Engineer: The target is acetolactate synthase from Rhodobacterales, possibly just one domain of it: MVPVPSGQHVELTEVLLDDTPGETWARFRFVAPQIARDGGDISYETAIADMDALCRGLILPYLEEYDLDPRRIVISLSDRDVPFGAADPDATQFFEAYRPNAADCIWEEF

The starting nanobody, numbered sequentially along the chain: DVQLVESGGGLVQPGGSLRLSCAASESLSSSDAMAWYRQGPGEQRELVAVINYYGRTLYADSVKGRFTISRDNAKNMVYLLMSNLRPEDTAVYYCNRFTGGPWGQGTQVTVSS

The predicted pose of the binder on its target:
Amino acid sequence: MVPVPSGQHVELTEVLLDDTPGETWARFRFVAPQIARDGGDISYETAIADMDALCRGLILPYLEEYDLDPRRIVISLSDRDVPFGAADPDATQFFEAYRPNAADCIWEEF
Amino acid sequence: DVQLVESGGGLVQPGGSLRLSCAASESLSSSDAMAWYRQGPGEQRELVAVINYYGRTLYADSVKGRFTISRDNAKNMVYLLMSNLRPEDTAVYYCNRFTGGPWGQGTQVTVSS
């Protein structure tokens, strides 16, 4: 488990290579129960710093270890395990995207 | 599930503009990220743009700077403003949740002189 600035519990549950954007995106999907709208104490603003740390601390080493070269990294946090492609209106989900650079994650500010 | 209906397509000259609309049959969840996709002739469907709950957006490199995604949660609408259109933008455009779901009929955009 990679520590995050907020100290919240995060668990990587799935890594997907997704070609639907017309290029390869690597989706790193985490469960983070503390982002829940009801009873959670981690806001989206706090989670941005956590996702940035996950990208640099976990995801870049993962890409190197498995020799993956995606065009973009997408991080998602969900307060519960929601299958990819499924709807859960009770779930809280946050996501951010990055362009990988050899030693850094370039945040896509849009 | 939520039904999504795309509209606003048409024939336009290169350099022109169109605004596509996506009407949702039910209120969109505050946690839903919404997306536009397109499929050109003989091509696989590709992502065009995404907009999240906080209004942050992501674009495919091919449309960045020319297309703008937006949403109006009070009207259950998602929009794609397409500017400076090129023949390569010719496609059927689809709205869907970023996490997937059933596809609608789409709306045809044709860019031709």

Analyst: The structures and binding effects here are model predictions, so experiments might show something different.

Engineer: Are the binder swaps R56F and G100L predicted to reduce binding?

Analyst: Yes, sharply. Binder R56, in CDR2, originally rests against target W107 and F110, while G100, in CDR3, grazes target G85. The variant cannot be placed reliably. Losing a charge or crowding a close approach could be responsible, but the swaps can't be judged separately.

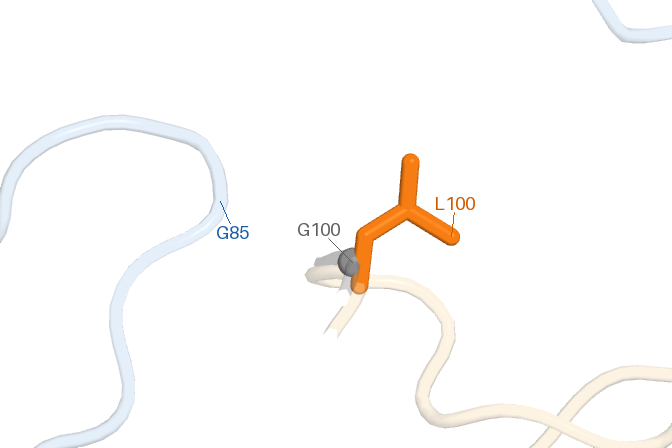
G100L near target G85, with the variant laid onto the earlier pose, the old residue gray, the new one orange and the target blue. The close-ups each come from a single predicted structure, whose polar contacts are dashed; the text counts only contacts that most of the models share.

Engineer: Does G100R give better predicted affinity than the best design so far, the starting one?

Analyst: No, poorer affinity, and again the pose is uncertain. This swap stands alone, and with the leucine result it suggests that a large side chain fits badly where the binder's glycine approaches target G85.

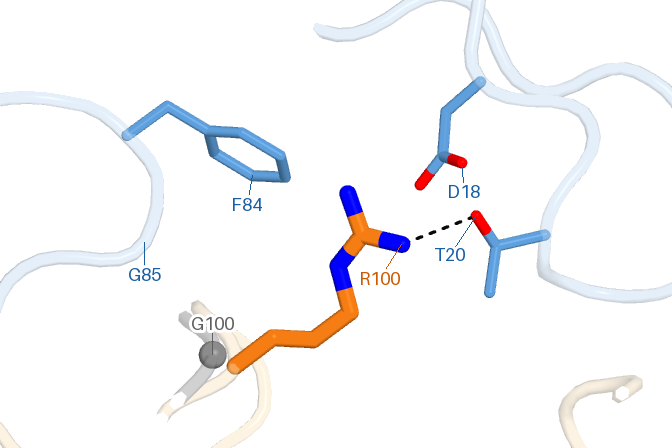
G100R with target D18, T20, F84 and G85.

Engineer: Is the interaction likely to be reinforced by S30E and N52L?

Analyst: No, likely left as is. Binder S30, in CDR1, brushes target R37, and N52, in CDR2, lies against target F95. Neither replacement holds a steady contact, despite glutamate's opposite charge to R37. The pose shifts, with binder L47 gaining target F110 as R56 loses it and L58 loses target E108. Neither swap is kept.

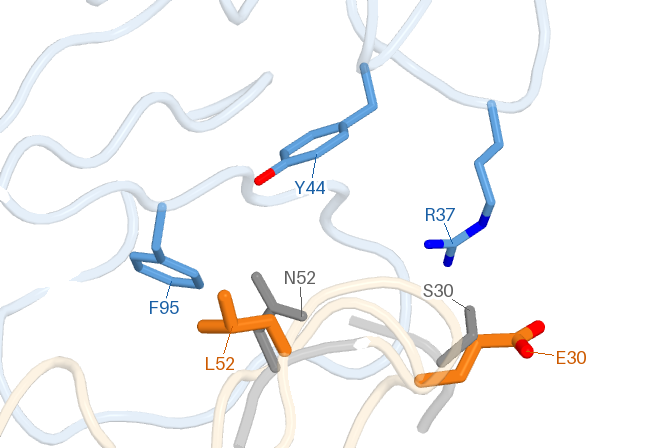
N52L and S30E with target R37, Y44 and F95.

Engineer: Y54S with G101L: keep or toss, binding-wise?

Analyst: Toss; predicted binding worsens. Binder Y54, in CDR2, leans on target Y44, and G101, in CDR3, skims target G85. No dependable pose emerges afterward. Removing an aromatic ring and enlarging a glycine are both plausible causes.

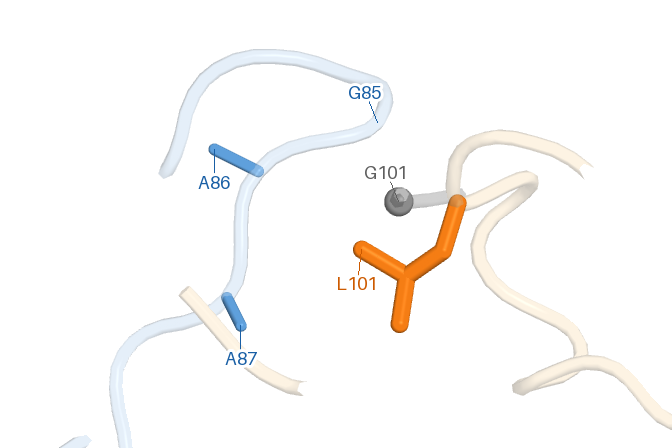
G101L with target G85, A86 and A87.

Engineer: Does Y59W reduce binding in the model?

Analyst: No, binding holds. Binder Y59, in CDR2, has no consistent partner, whereas the larger tryptophan reaches target F110. Binder S31 also meets target T92. The added contacts bring no clear benefit, so tyrosine stays.

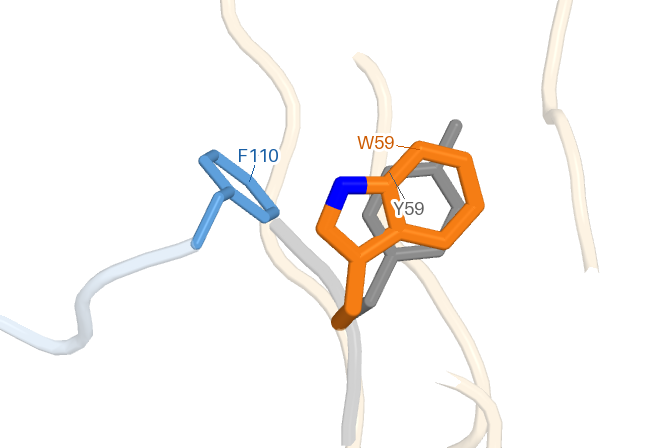
Y59W beside target F110, with the old binder laid onto the new pose.

Engineer: Is T57W expected to give better affinity than the best design so far?

Analyst: No, about equal affinity. Binder T57, in CDR2, only grazes target F110, and tryptophan finds no lasting contact. Binder F98 gains target A97 and W103 hydrogen-bonds to target T20, but binder R56 and L58 lose target F110 and E108, respectively. These changes may cancel, and the swap is dropped.

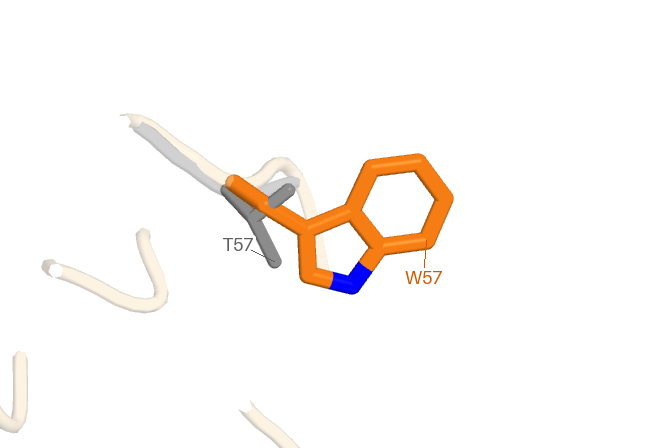
T57W, with the old binder laid onto the new pose and no target residue close enough to draw.

Engineer: Are F98W and G101L likely to reinforce the interaction?

Analyst: No, they likely undermine it. Binder F98, in CDR3, sits against target W25, and G101 is beside target G85. With both enlarged, the binder's placement is doubtful. Both designs containing G101L fare worse, which casts suspicion on it, but neither isolates it.

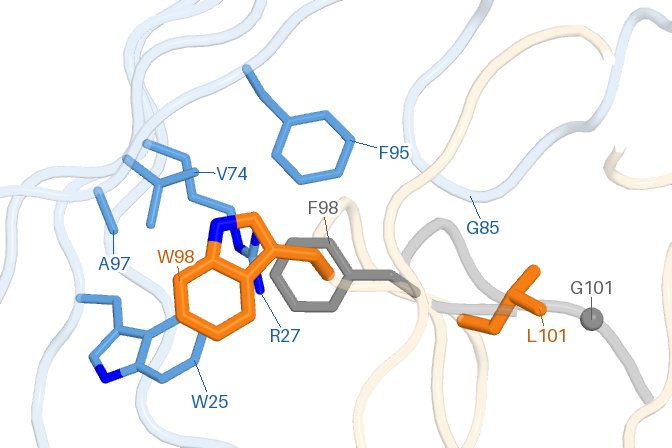
F98W and G101L with target W25, R27, V74, G85, F95 and A97.

Engineer: Keep or toss S30N and T57S, as far as binding goes?

Analyst: Either; predicted binding is essentially unaffected. Binder N30 trades serine's light touch on target R37 for contact with target P89 and a hydrogen bond to its backbone. Binder S57 stays marginal, near target E109 and F110. A new hydrogen bond may merely replace one with water, and we stay with the starting design.

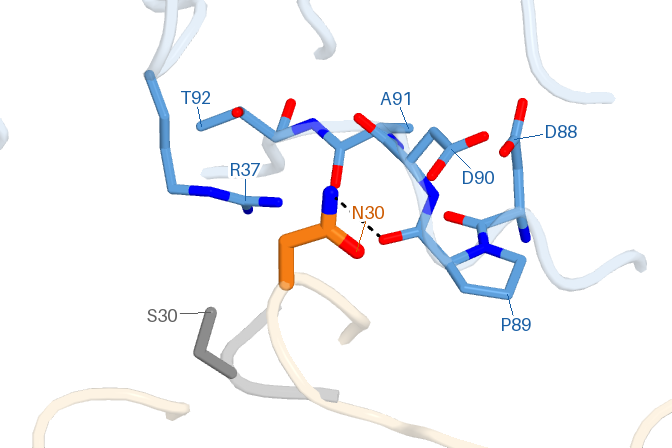
S30N with target R37, D88, P89, D90, A91 and T92.

Engineer: Does N52W reduce predicted binding?

Analyst: No, it increases it, making this the best design so far. Where asparagine lies against target F95, tryptophan only lightly touches target Y44, F95 and E96. Elsewhere, binder S31 hydrogen-bonds to the target's Q93 backbone, L58 gains target E109 and F98 gains target A97, though R56 loses target F110. The broad ring may help by adjusting how the binder sits.

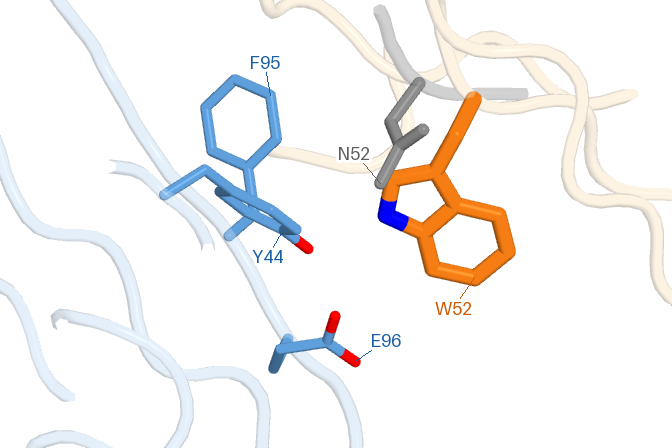
N52W with target Y44, F95 and E96.

Engineer: Do S31G and T99S give better modelled affinity than that W52 design?

Analyst: Yes, better affinity, and both are carried forward. Binder position 31, in CDR1, gives up its hydrogen bond to target Q93 and now just skims Q93, F94 and F95. Position 99, in CDR3, exchanges contact with target F95 and a hydrogen bond to target R27 for a backbone-to-backbone bond with target G85.

Meanwhile, binder S27 meets target P89, and S29 hydrogen-bonds to target Q93 and the D88 backbone. Smaller residues may let the loops settle closer, though neither swap can claim the credit alone.

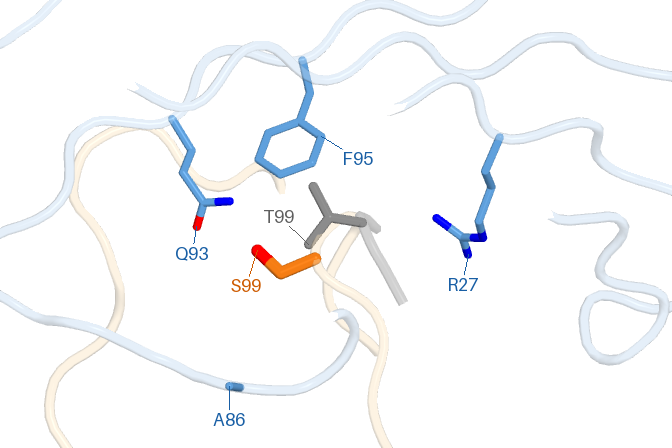
T99S with target R27, A86, Q93 and F95.

Engineer: Is the interaction likely to be strengthened by G31E and F98R?

Analyst: No, likely badly undermined, with no trustworthy pose. In the best design so far, binder F98 lies against target W25 and F95, and its backbone hydrogen-bonds to target R27. Arginine would bring positive charge to that aromatic patch, near R27, while glutamate may crowd the spot where binder G31 passes target Q93. Either could be costly.

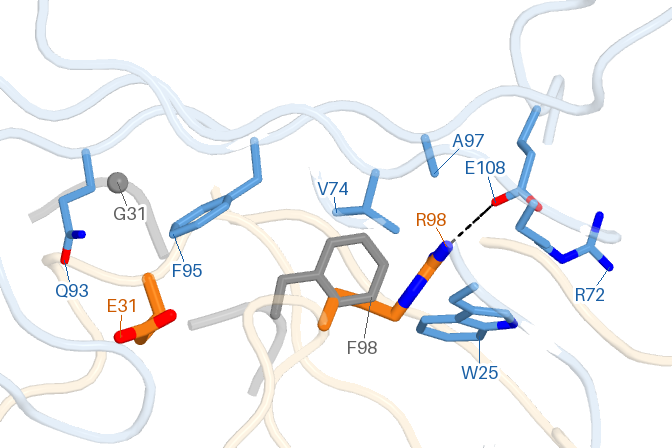
F98R and G31E with target W25, R72, V74, Q93, F95, A97 and E108.

Engineer: G31Y with F98D: keep or toss for binding?

Analyst: Toss; predicted binding worsens greatly. Binder D98 forms a salt bridge with target R27 but forfeits phenylalanine's contacts with target W25 and F95. Binder Y31 reaches target R37 and T92. The pose moves, bringing binder L47 to target T20 and P21, while S27 loses target P89 and S29 loses its hydrogen bonds. The new contacts apparently cannot repay these losses.

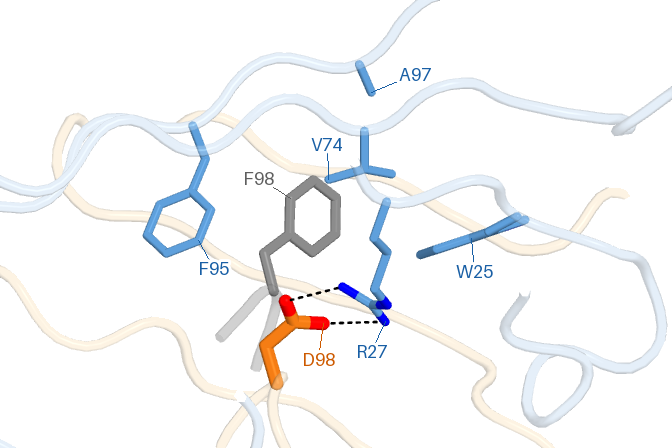
F98D with target W25, R27, V74, F95 and A97.

Engineer: Do the reversions W52N and S99T reduce binding in the predictions?

Analyst: Yes, by a lot. In the best design so far, binder W52 hydrogen-bonds to the target's F95 backbone; asparagine bonds to target Y44 instead. Binder T99 retains the backbone bond with target G85, so that bond doesn't require serine. Binder S29 also leaves target Q93 for P89. The loss agrees with tryptophan's earlier benefit, although threonine may contribute.

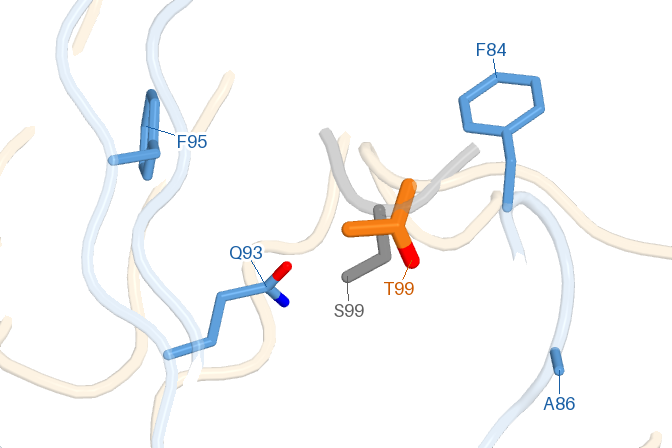
S99T with target F84, A86, Q93 and F95.

Engineer: Do S27Y and P102T give better predicted affinity than the best design so far?

Analyst: Yes, better affinity, so both are kept. Binder S27, in CDR1, rests on target P89, whereas tyrosine only brushes target A87 and P89. Position 102, in CDR3, has no steady target contact before or after. The contacts don't explain this gain.

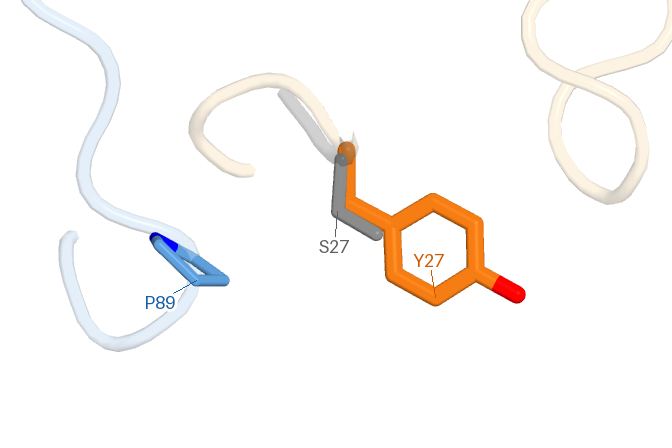
S27Y with target P89.

Engineer: Is F98M likely to reinforce the interaction?

Analyst: No, it likely weakens it severely. Methionine keeps the contacts with target W25 and F95 and the backbone bond to target R27, but loses target V74. Binder G100 gains a backbone bond with target G85, while S29 loses target Q93 and S30 loses target R37. This lone swap suggests that being hydrophobic isn't enough: phenylalanine's flat, rigid ring may fill the site better and help position the binder.

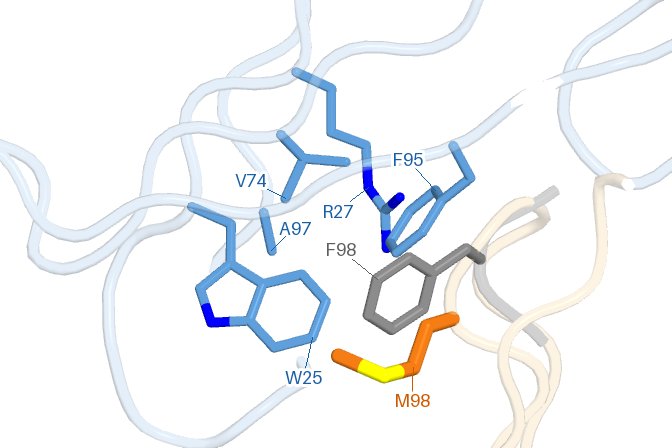
F98M with target W25, R27, V74, F95 and A97.

Engineer: Y59L: keep or toss, binding-wise?

Analyst: Toss; predicted binding is far worse. Binder Y59 only grazes target F110 here, and leucine makes no stable contact. So little contact hardly explains the drop. Since tryptophan is tolerated in the starting design, an aromatic ring here may support the binder's own structure.

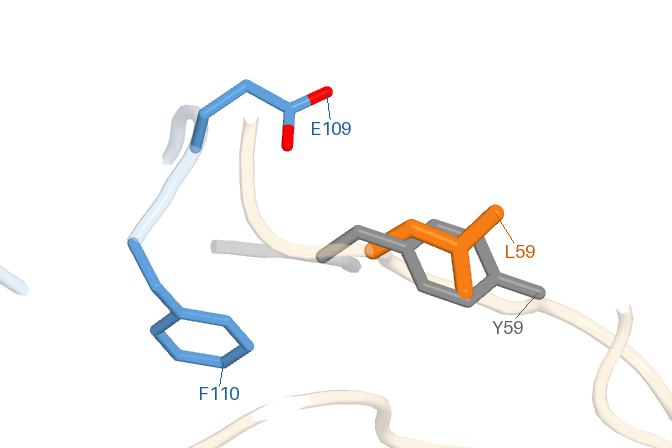
Y59L with target E109 and F110.

Engineer: Which design is best overall?

Analyst: The one carrying S27Y, S31G, N52W, T99S and P102T. It is predicted to bind far better than the start, with a confidently modelled interface.

Its sequence: DVQLVESGGGLVQPGGSLRLSCAASEYLSSGDAMAWYRQGPGEQRELVAVIWYYGRTLYADSVKGRFTISRDNAKNMVYLLMSNLRPEDTAVYYCNRFSGGTWGQGTQVTVSS

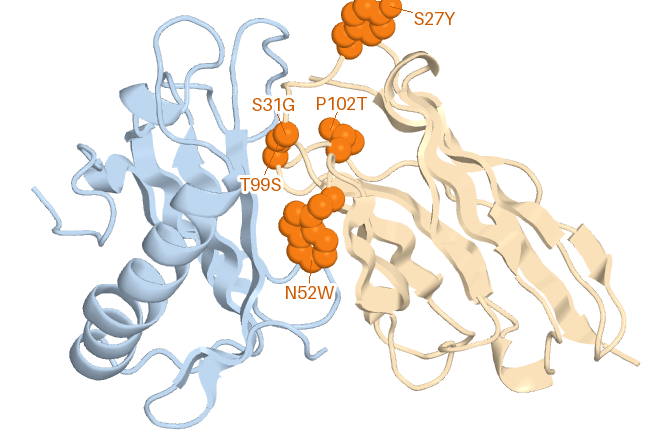
The whole final complex, with the target pale blue, the binder pale orange and side chains that differ from the start as orange spheres.

Engineer: What does this target want from a binder?

Analyst: The predictions favor aromatic and hydrophobic cover for its strands and nearby loops. Binder F98 lies against target W25, V74 and F95, W52 bonds to the F95 backbone, and Y54 meets target Y44. Binder L47, V50, L58 and A60 surround target F110, while the framework's Y37 and W103 cover target P21.

Polar groups secure the edges. Binder S29 and S30 hydrogen-bond to target D88, Q93 and R37, binder R97 and S99 bond to the target's backbone around G85, and binder R56 forms a salt bridge with target E96. Many of these roles rest on the modelled structure alone.

On the binder, the predictions favor phenylalanine at 98, tryptophan at 52, an aromatic ring at 59 and glycine at 100. Small residues at 31 and 99, glycine at 101 and the Y27 and T102 pair are supported only by combined swaps. The predictions argue against bulk beside target G85, and against trading the ring at binder position 98 for a flexible or charged side chain, even one that makes a salt bridge.